Engineer: The target is the NfeD-like C-terminal domain-containing protein from Bacteroidales.

Target sequence: MVIRARSFNKVALKTDVDSKLTSSRDLGIEPGDEGITLSRLAPIGKARIKGITVEAKSMDELIDENTPVEVLRVDGYNVLVKRKEQTDIHA

Starting binder: SPDVDDVVRAFENGESIAEVDFPTLDEAKDFFRRLRKIIESRTGKTPRGVYVPKTKRAYIWIFPNQ

Predicted complex (target, then binder):
Amino acid sequence: MVIRARSFNKVALKTDVDSKLTSSRDLGIEPGDEGITLSRLAPIGKARIKGITVEAKSMDELIDENTPVEVLRVDGYNVLVKRKEQTDIHA
Amino acid sequence: SPDVDDVVRAFENGESIAEVDFPTLDEAKDFFRRLRKIIESRTGKTPRGVYVPKTKRAYIWIFPNQ
Repeated sequence: MVIRARSFNKVALKTDVDSKLTSSRDLGIEPGDEGITLSRLAPIGKARIKGITVEAKSMDELIDENTPVEVLRVDGYNVLVKRKEQTDIHA
Repeated sequence: SPDVDDVVRAFENGESIAEVDFPTLDEAKDFFRRLRKIIESRTGKTPRGVYVPKTKRAYIWIFPNQ
């Protein structure tokens, strides 16, 4: 069993993903990467991907906060995502 | 278990989300149940979590009492 309890803010603290000069691809984010939303995407919000907080955009649907997502492509400063299948473990 | 204590310490240190890998959903649920007992006992708050079977990763966060 592998455990990764990480500060998602520490990995990205010196990289401003809202910067006009920095794209999400420059931060190593690629199609297929997994993450979780930190806000509602309606259609734009925040997600944590590879420990980095980025601006994420939903493709065809609204995505609620705390929802696992997968990167479909990187559009400049936005990361286009889709919802991943998940199972609640808190019930 | 030392693994549960690591997550508890991470939340106590200000982390908002924990990522933990499990080979199976059942193991994620067992881990979560142990974690929930500790967090509710110490904070009165209810943790939430989801598991992604394809990547075998659980995401766990603390949800304010509703």

Structures and effects alike are computed, not measured: each effect comes from comparing the interface scores a structure prediction model gives. Take I17S + L25S + G44T first. Is binding to the target worse or better with these mutations?

Analyst: Far worse, by prediction. In the starting design, I17 sits in a loop and its backbone hydrogen-bonds to the target's R48, while L25, on helix 2, packs against the target's T87. G44 is a loop residue with no steady contact. The model can't place the mutated binder reliably, so there are no new contacts to read. Two greasy side chains become small polar ones, which probably hurts, but the three mutations came together and none can be singled out. The starting design stays the working design.

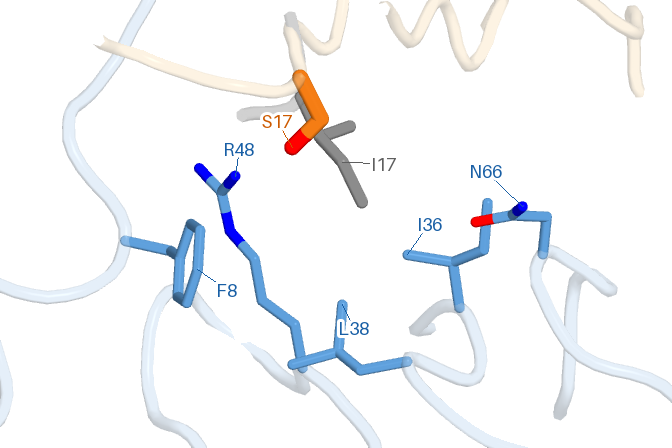
Close-up of I17S, laid onto the earlier design's pose, with target residues F8, I36, L38, R48 and N66; the old side chain is gray, the new one orange and the target blue. Throughout, dashed lines are the polar contacts of just the one model drawn; the text goes by what most predictions agree on, which may be fewer bonds.

Engineer: Next, V50A alone. Would it make the binder better?

Analyst: Probably not; it is predicted to be worse. V50 is on strand 2, where it packs against P68 and Q86 of the target. With alanine, the model no longer settles on a dependable pose. The likely reason is size: alanine offers less surface to fill the space against P68. The mutation is dropped.

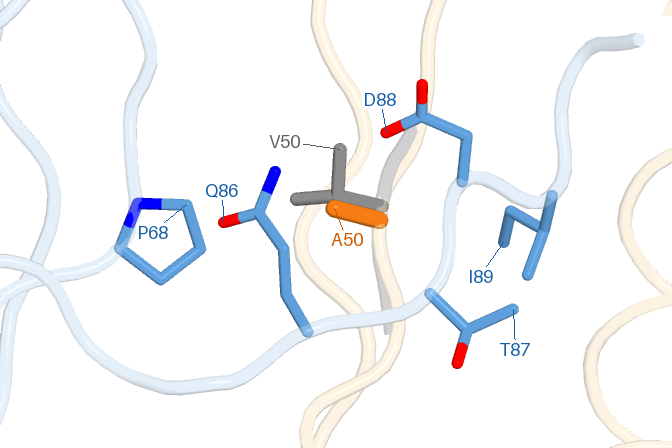
Close-up of V50A with target residues P68, Q86, T87, D88 and I89.

Engineer: Y59M, then. Would it likely compromise the hold of the binder on the target?

Analyst: Yes, and the predicted loss is large. Y59, on strand 3, hydrogen-bonds to the target's E34 and packs against E34, I36 and P68. Methionine is greasy too, but it has neither a ring nor a hydroxyl, and the predicted complex loses its definition. One or both of those features seem to matter; this design can't say which. The working design is unchanged.

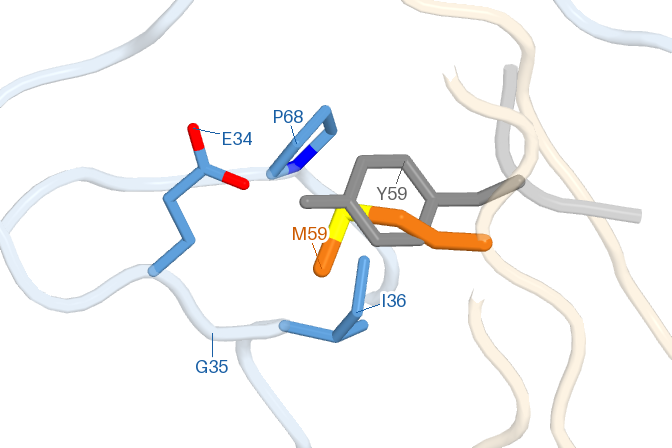
Close-up of Y59M with target residues E34, G35, I36 and P68.

Engineer: Now three neighbours at once: Y51A + V52Q + P53Y. How is the thermodynamic favourability of binding affected?

Analyst: It goes down a long way, according to the model. On strand 2, Y51 pairs backbone to backbone with the target's T87, and V52 packs against P68 and K84. P53, in the loop that follows, only grazes E85, Q86 and T87. Afterwards no trustworthy interface remains. Removing a large side chain and a greasy one from a strand lying against the target is a plausible cause, but the blame can't be divided among the three. None is kept.

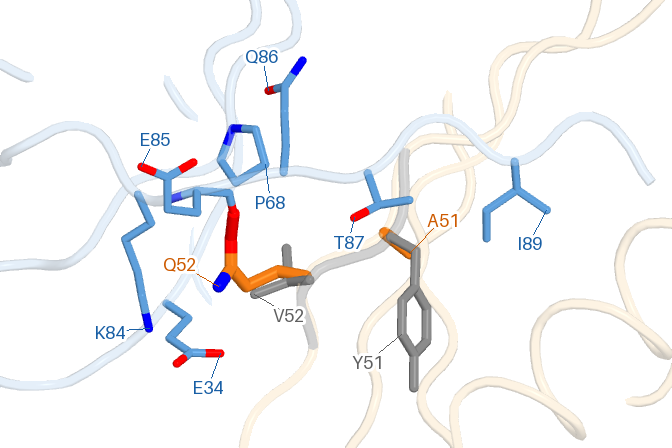
Close-up of Y51A and V52Q with target residues E34, P68, K84, E85, Q86, T87 and I89.

Engineer: Is binding worse or better with F22Y?

Analyst: Neither; the prediction is essentially unchanged. F22 is in a loop and has no steady contact with the target, and Y22 has none either. The mutation adds only a hydroxyl, which finds no partner on the target. The working design stays as it is.

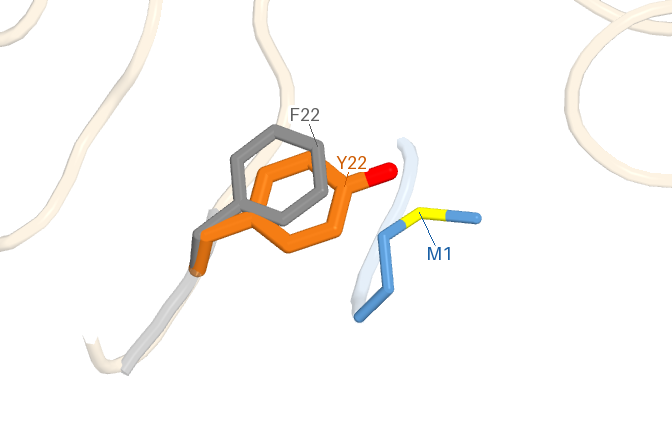
Close-up of F22Y with target residue M1.

Engineer: The same swap on helix 2: F31Y. Would that make the binder better?

Analyst: Probably not; it looks unchanged in the model. F31 makes no steady target contact, and neither does Y31. As at position 22, the added hydroxyl gains nothing visible at the interface. The mutation isn't carried forward.

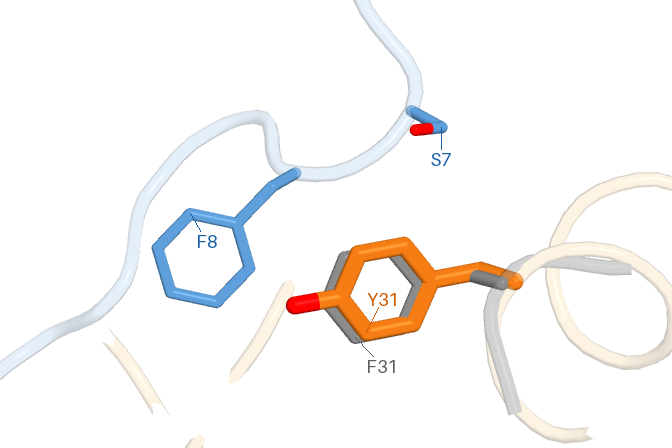
Close-up of F31Y, the old binder laid onto the new pose, with target residues S7 and F8.

Engineer: Also on helix 2, K29N. Would it likely compromise the hold on the target?

Analyst: Unlikely; the hold is predicted to tighten. K29 packs against the target's I89. N29 instead uses its side chain to hydrogen-bond to the backbone of H90, and packs against H90 as well. The pose shifts: the binder's Y51 now packs on I89 and its V52 on E34, while F32 and the binder's own R48 let go of H90. A short polar side chain probably suits the exposed backbone here better than a long charged one. K29N enters the working design.

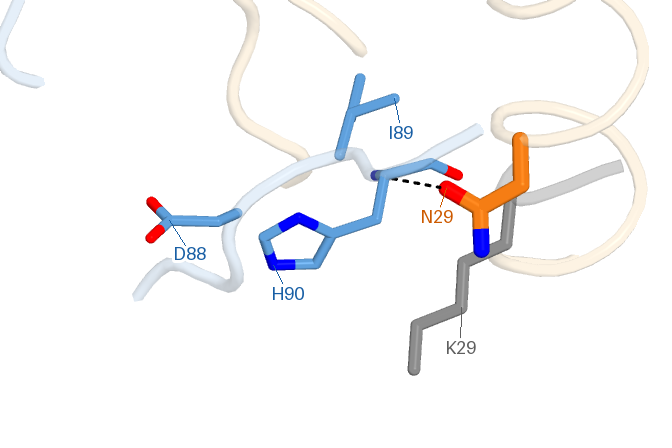
Close-up of K29N with target residues D88, I89 and H90.

Engineer: With N29 in place, E19N. How does it affect the favourability of binding?

Analyst: It goes down, and the computed drop is large. E19 is on strand 1, and in the starting design it forms a salt bridge with the target's R48. Asparagine is neutral and shorter, so it can't form that bridge, and the model gives no firm pose. Lost charge or lost length could each be behind it. E19 stays.

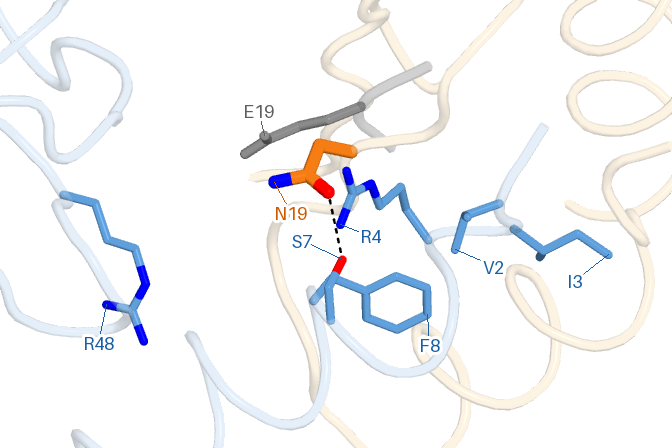
Close-up of E19N with target residues V2, I3, R4, S7, F8 and R48.

Engineer: Back to the loop, with F22L. Is binding worse or better?

Analyst: Far worse, as predicted. That is hard to explain, because F22 has no steady target contact to lose and leucine is greasy as well. The model simply fails to find a convincing arrangement, and the contacts don't say why. F22 is retained.

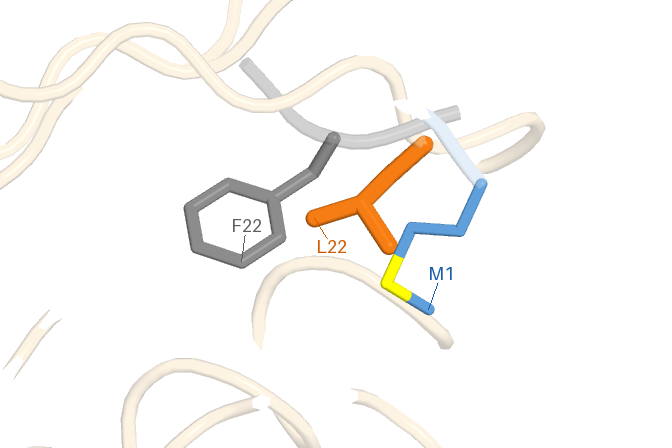
Close-up of F22L with target residue M1.

Engineer: F32L, on helix 2. Would it make the binder better?

Analyst: Probably, yes; the model ranks it better. In the working design F32 packs against I89 and A91 of the target, and L32 touches the same two. What is new is next door, where the binder's A28 now packs on I89. Perhaps the smaller leucine lets the helix sit closer. F32L joins K29N in the working design.

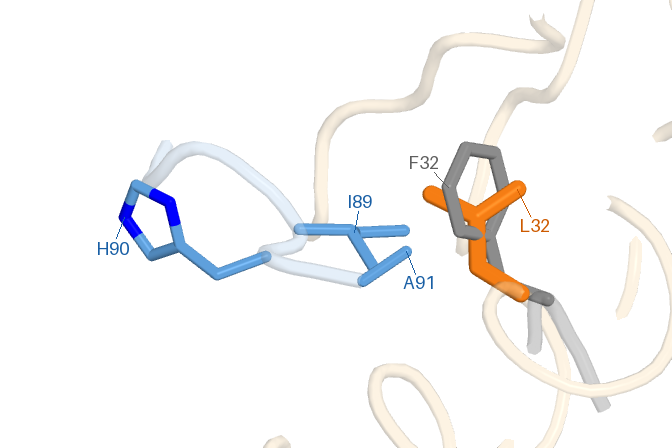
Close-up of F32L with target residues I89, H90 and A91.

Engineer: W61T, on strand 3. Would it likely compromise the hold?

Analyst: Yes, the predicted hold weakens. W61 packs against the target's N66, which T61 scarcely reaches. Elsewhere the binder's E15 gains a salt bridge with the target's R48, and L25 gains packing on I89, yet the design still ranks lower. The loss of a broad aromatic surface is the likeliest reason. W61 stays.

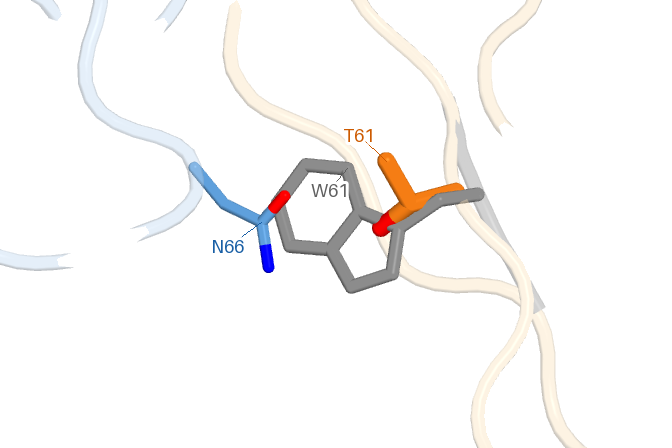
Close-up of W61T with target residue N66.

Engineer: F22L again, now that L32 is in the background. What happens to the favourability of binding?

Analyst: It is unaffected, on the model's estimate. This time L22 packs against the target's M1. The binder's D21 gains a salt bridge with R4 and its R57 one with E34, while Y51 stops packing on T87. These changes seem to cancel out. The same mutation looked far worse before F32L, so its effect appears to depend on the rest of the binder. It isn't kept.

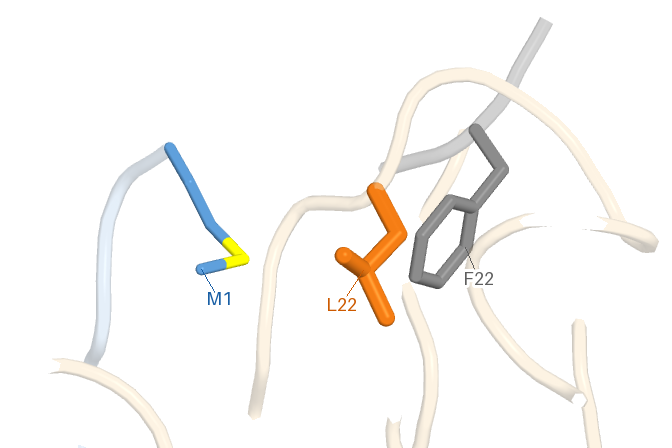
Close-up of F22L with target residue M1.

Engineer: Y59F would remove just the hydroxyl. Worse or better?

Analyst: Neither; predicted binding holds steady. F59 loses the hydrogen bond to the target's E34 but still packs on E34, I36 and P68, and now on G35 too. The binder's R57 also picks up a salt bridge with E34. Set beside Y59M, this suggests the aromatic ring matters more than the hydroxyl. Y59 remains, since nothing is gained.

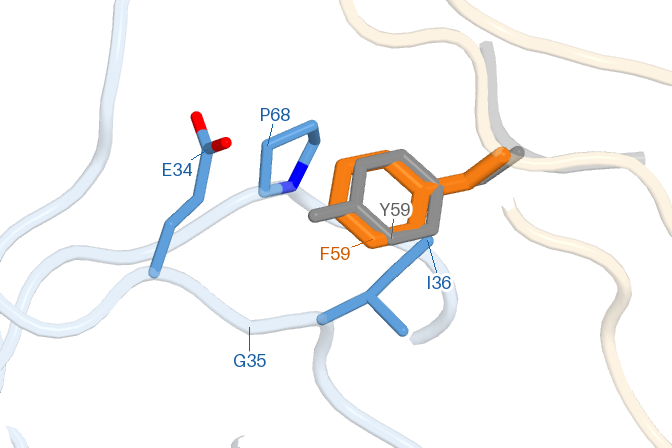
Close-up of Y59F with target residues E34, G35, I36 and P68.

Engineer: Three loop mutations together: E15D + F22L + K54D. Would they make the binder better?

Analyst: Probably, yes; the combination is predicted to be better. E15 packs on the target's A5, whereas the side chain of D15 hydrogen-bonds to the backbone of S7 and F8, and D15 packs on F8. L22 packs on M1. K54 has no steady contact, but D54 forms a salt bridge with K84, a sensible pairing of opposite charges. The binder's D21 also bridges to R4. F22L alone was neutral in this background, so the gain probably needs E15D, K54D or the combination; which one is unresolved. All three go into the working design.

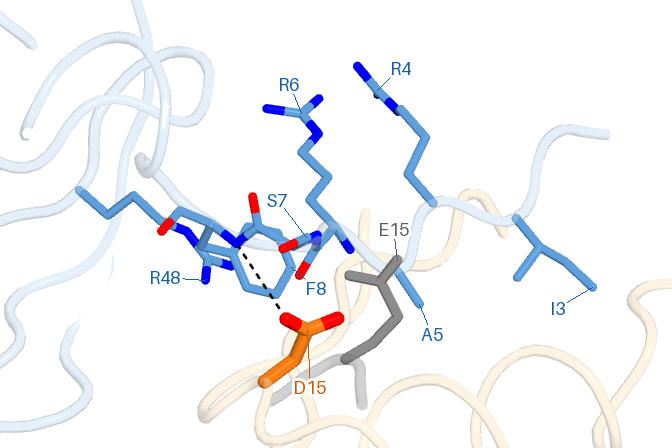
Close-up of E15D with target residues I3, R4, A5, R6, S7, F8 and R48.

Engineer: E19Q keeps the length of glutamate but drops its charge. Would it likely compromise the hold?

Analyst: Unlikely; the hold is predicted to stay the same. That is surprising, because E19 pairs backbone to backbone with the target's R4 and bridges to R48, and Q19 keeps no steady contact. The salt bridge between D21 and R4 goes too. The contacts don't explain the neutral result. Since E19N did badly in an earlier background, lost charge alone is a poor explanation for that failure. E19 stays.

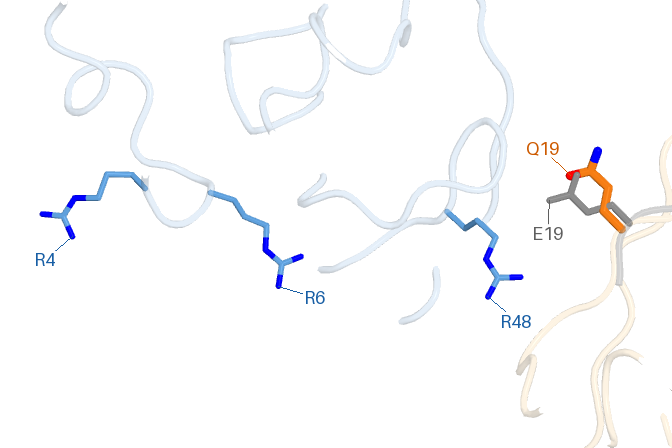
Close-up of E19Q with target residues R4, R6 and R48.

Engineer: And I17V? How does it change the favourability of binding?

Analyst: It is unaffected, as far as the model can tell. I17 packs on I36 and L38 of the target, and its backbone hydrogen-bonds to R48. V17 keeps the hydrogen bond and the contact with I36 but loses L38, while E19 begins to pack on F8. A slightly smaller greasy side chain seems to do the same job. I17 is retained.

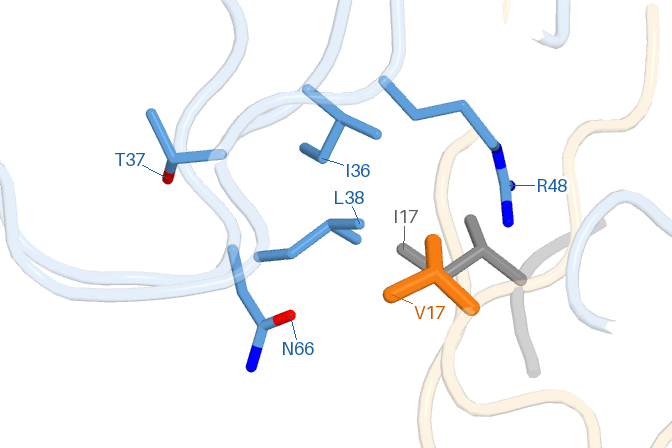
Close-up of I17V with target residues I36, T37, L38, R48 and N66.

Engineer: Which design stands at the end?

Analyst: The one carrying K29N, F32L, E15D, F22L and K54D. It is predicted to be far better than the starting design, with a confident interface.

Final binder: SPDVDDVVRAFENGDSIAEVDLPTLDEANDFLRRLRKIIESRTGKTPRGVYVPDTKRAYIWIFPNQ

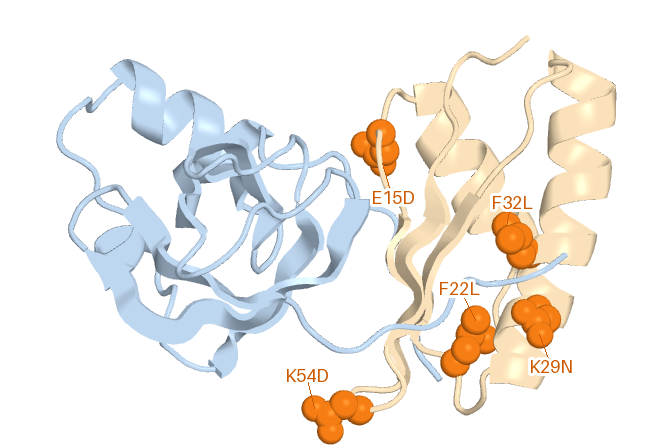
The whole final complex, target pale blue and binder pale orange, with the side chains that differ from the start as orange spheres.

Engineer: So what does this target want from a binder?

Analyst: The predictions favor a strand lying along the target's 87–89 stretch, where G49 and Y51 pair with I89 and T87 through their backbones. Beside it, position 50 wants more bulk than alanine, against P68 and Q86. Position 59 wants an aromatic ring over E34, I36 and P68; tyrosine and phenylalanine score alike, and methionine fails. Position 61 favors tryptophan over threonine, against N66.

On helix 2, position 29 favors asparagine, which reaches the backbone of H90, and position 32 favors leucine over phenylalanine, against I89 and A91. In the loops, isoleucine and valine are equivalent at 17. Aspartates at 15 and 54 look promising near S7, F8 and K84, though they were only tried together, along with F22L.

What to avoid is trimming the greasy and aromatic contacts, or changing 51, 52 and 53 all at once. Asparagine at 19 is also a risk, though glutamine appears tolerated. Position 22 calls for caution, because leucine there went from far worse to neutral as the background changed.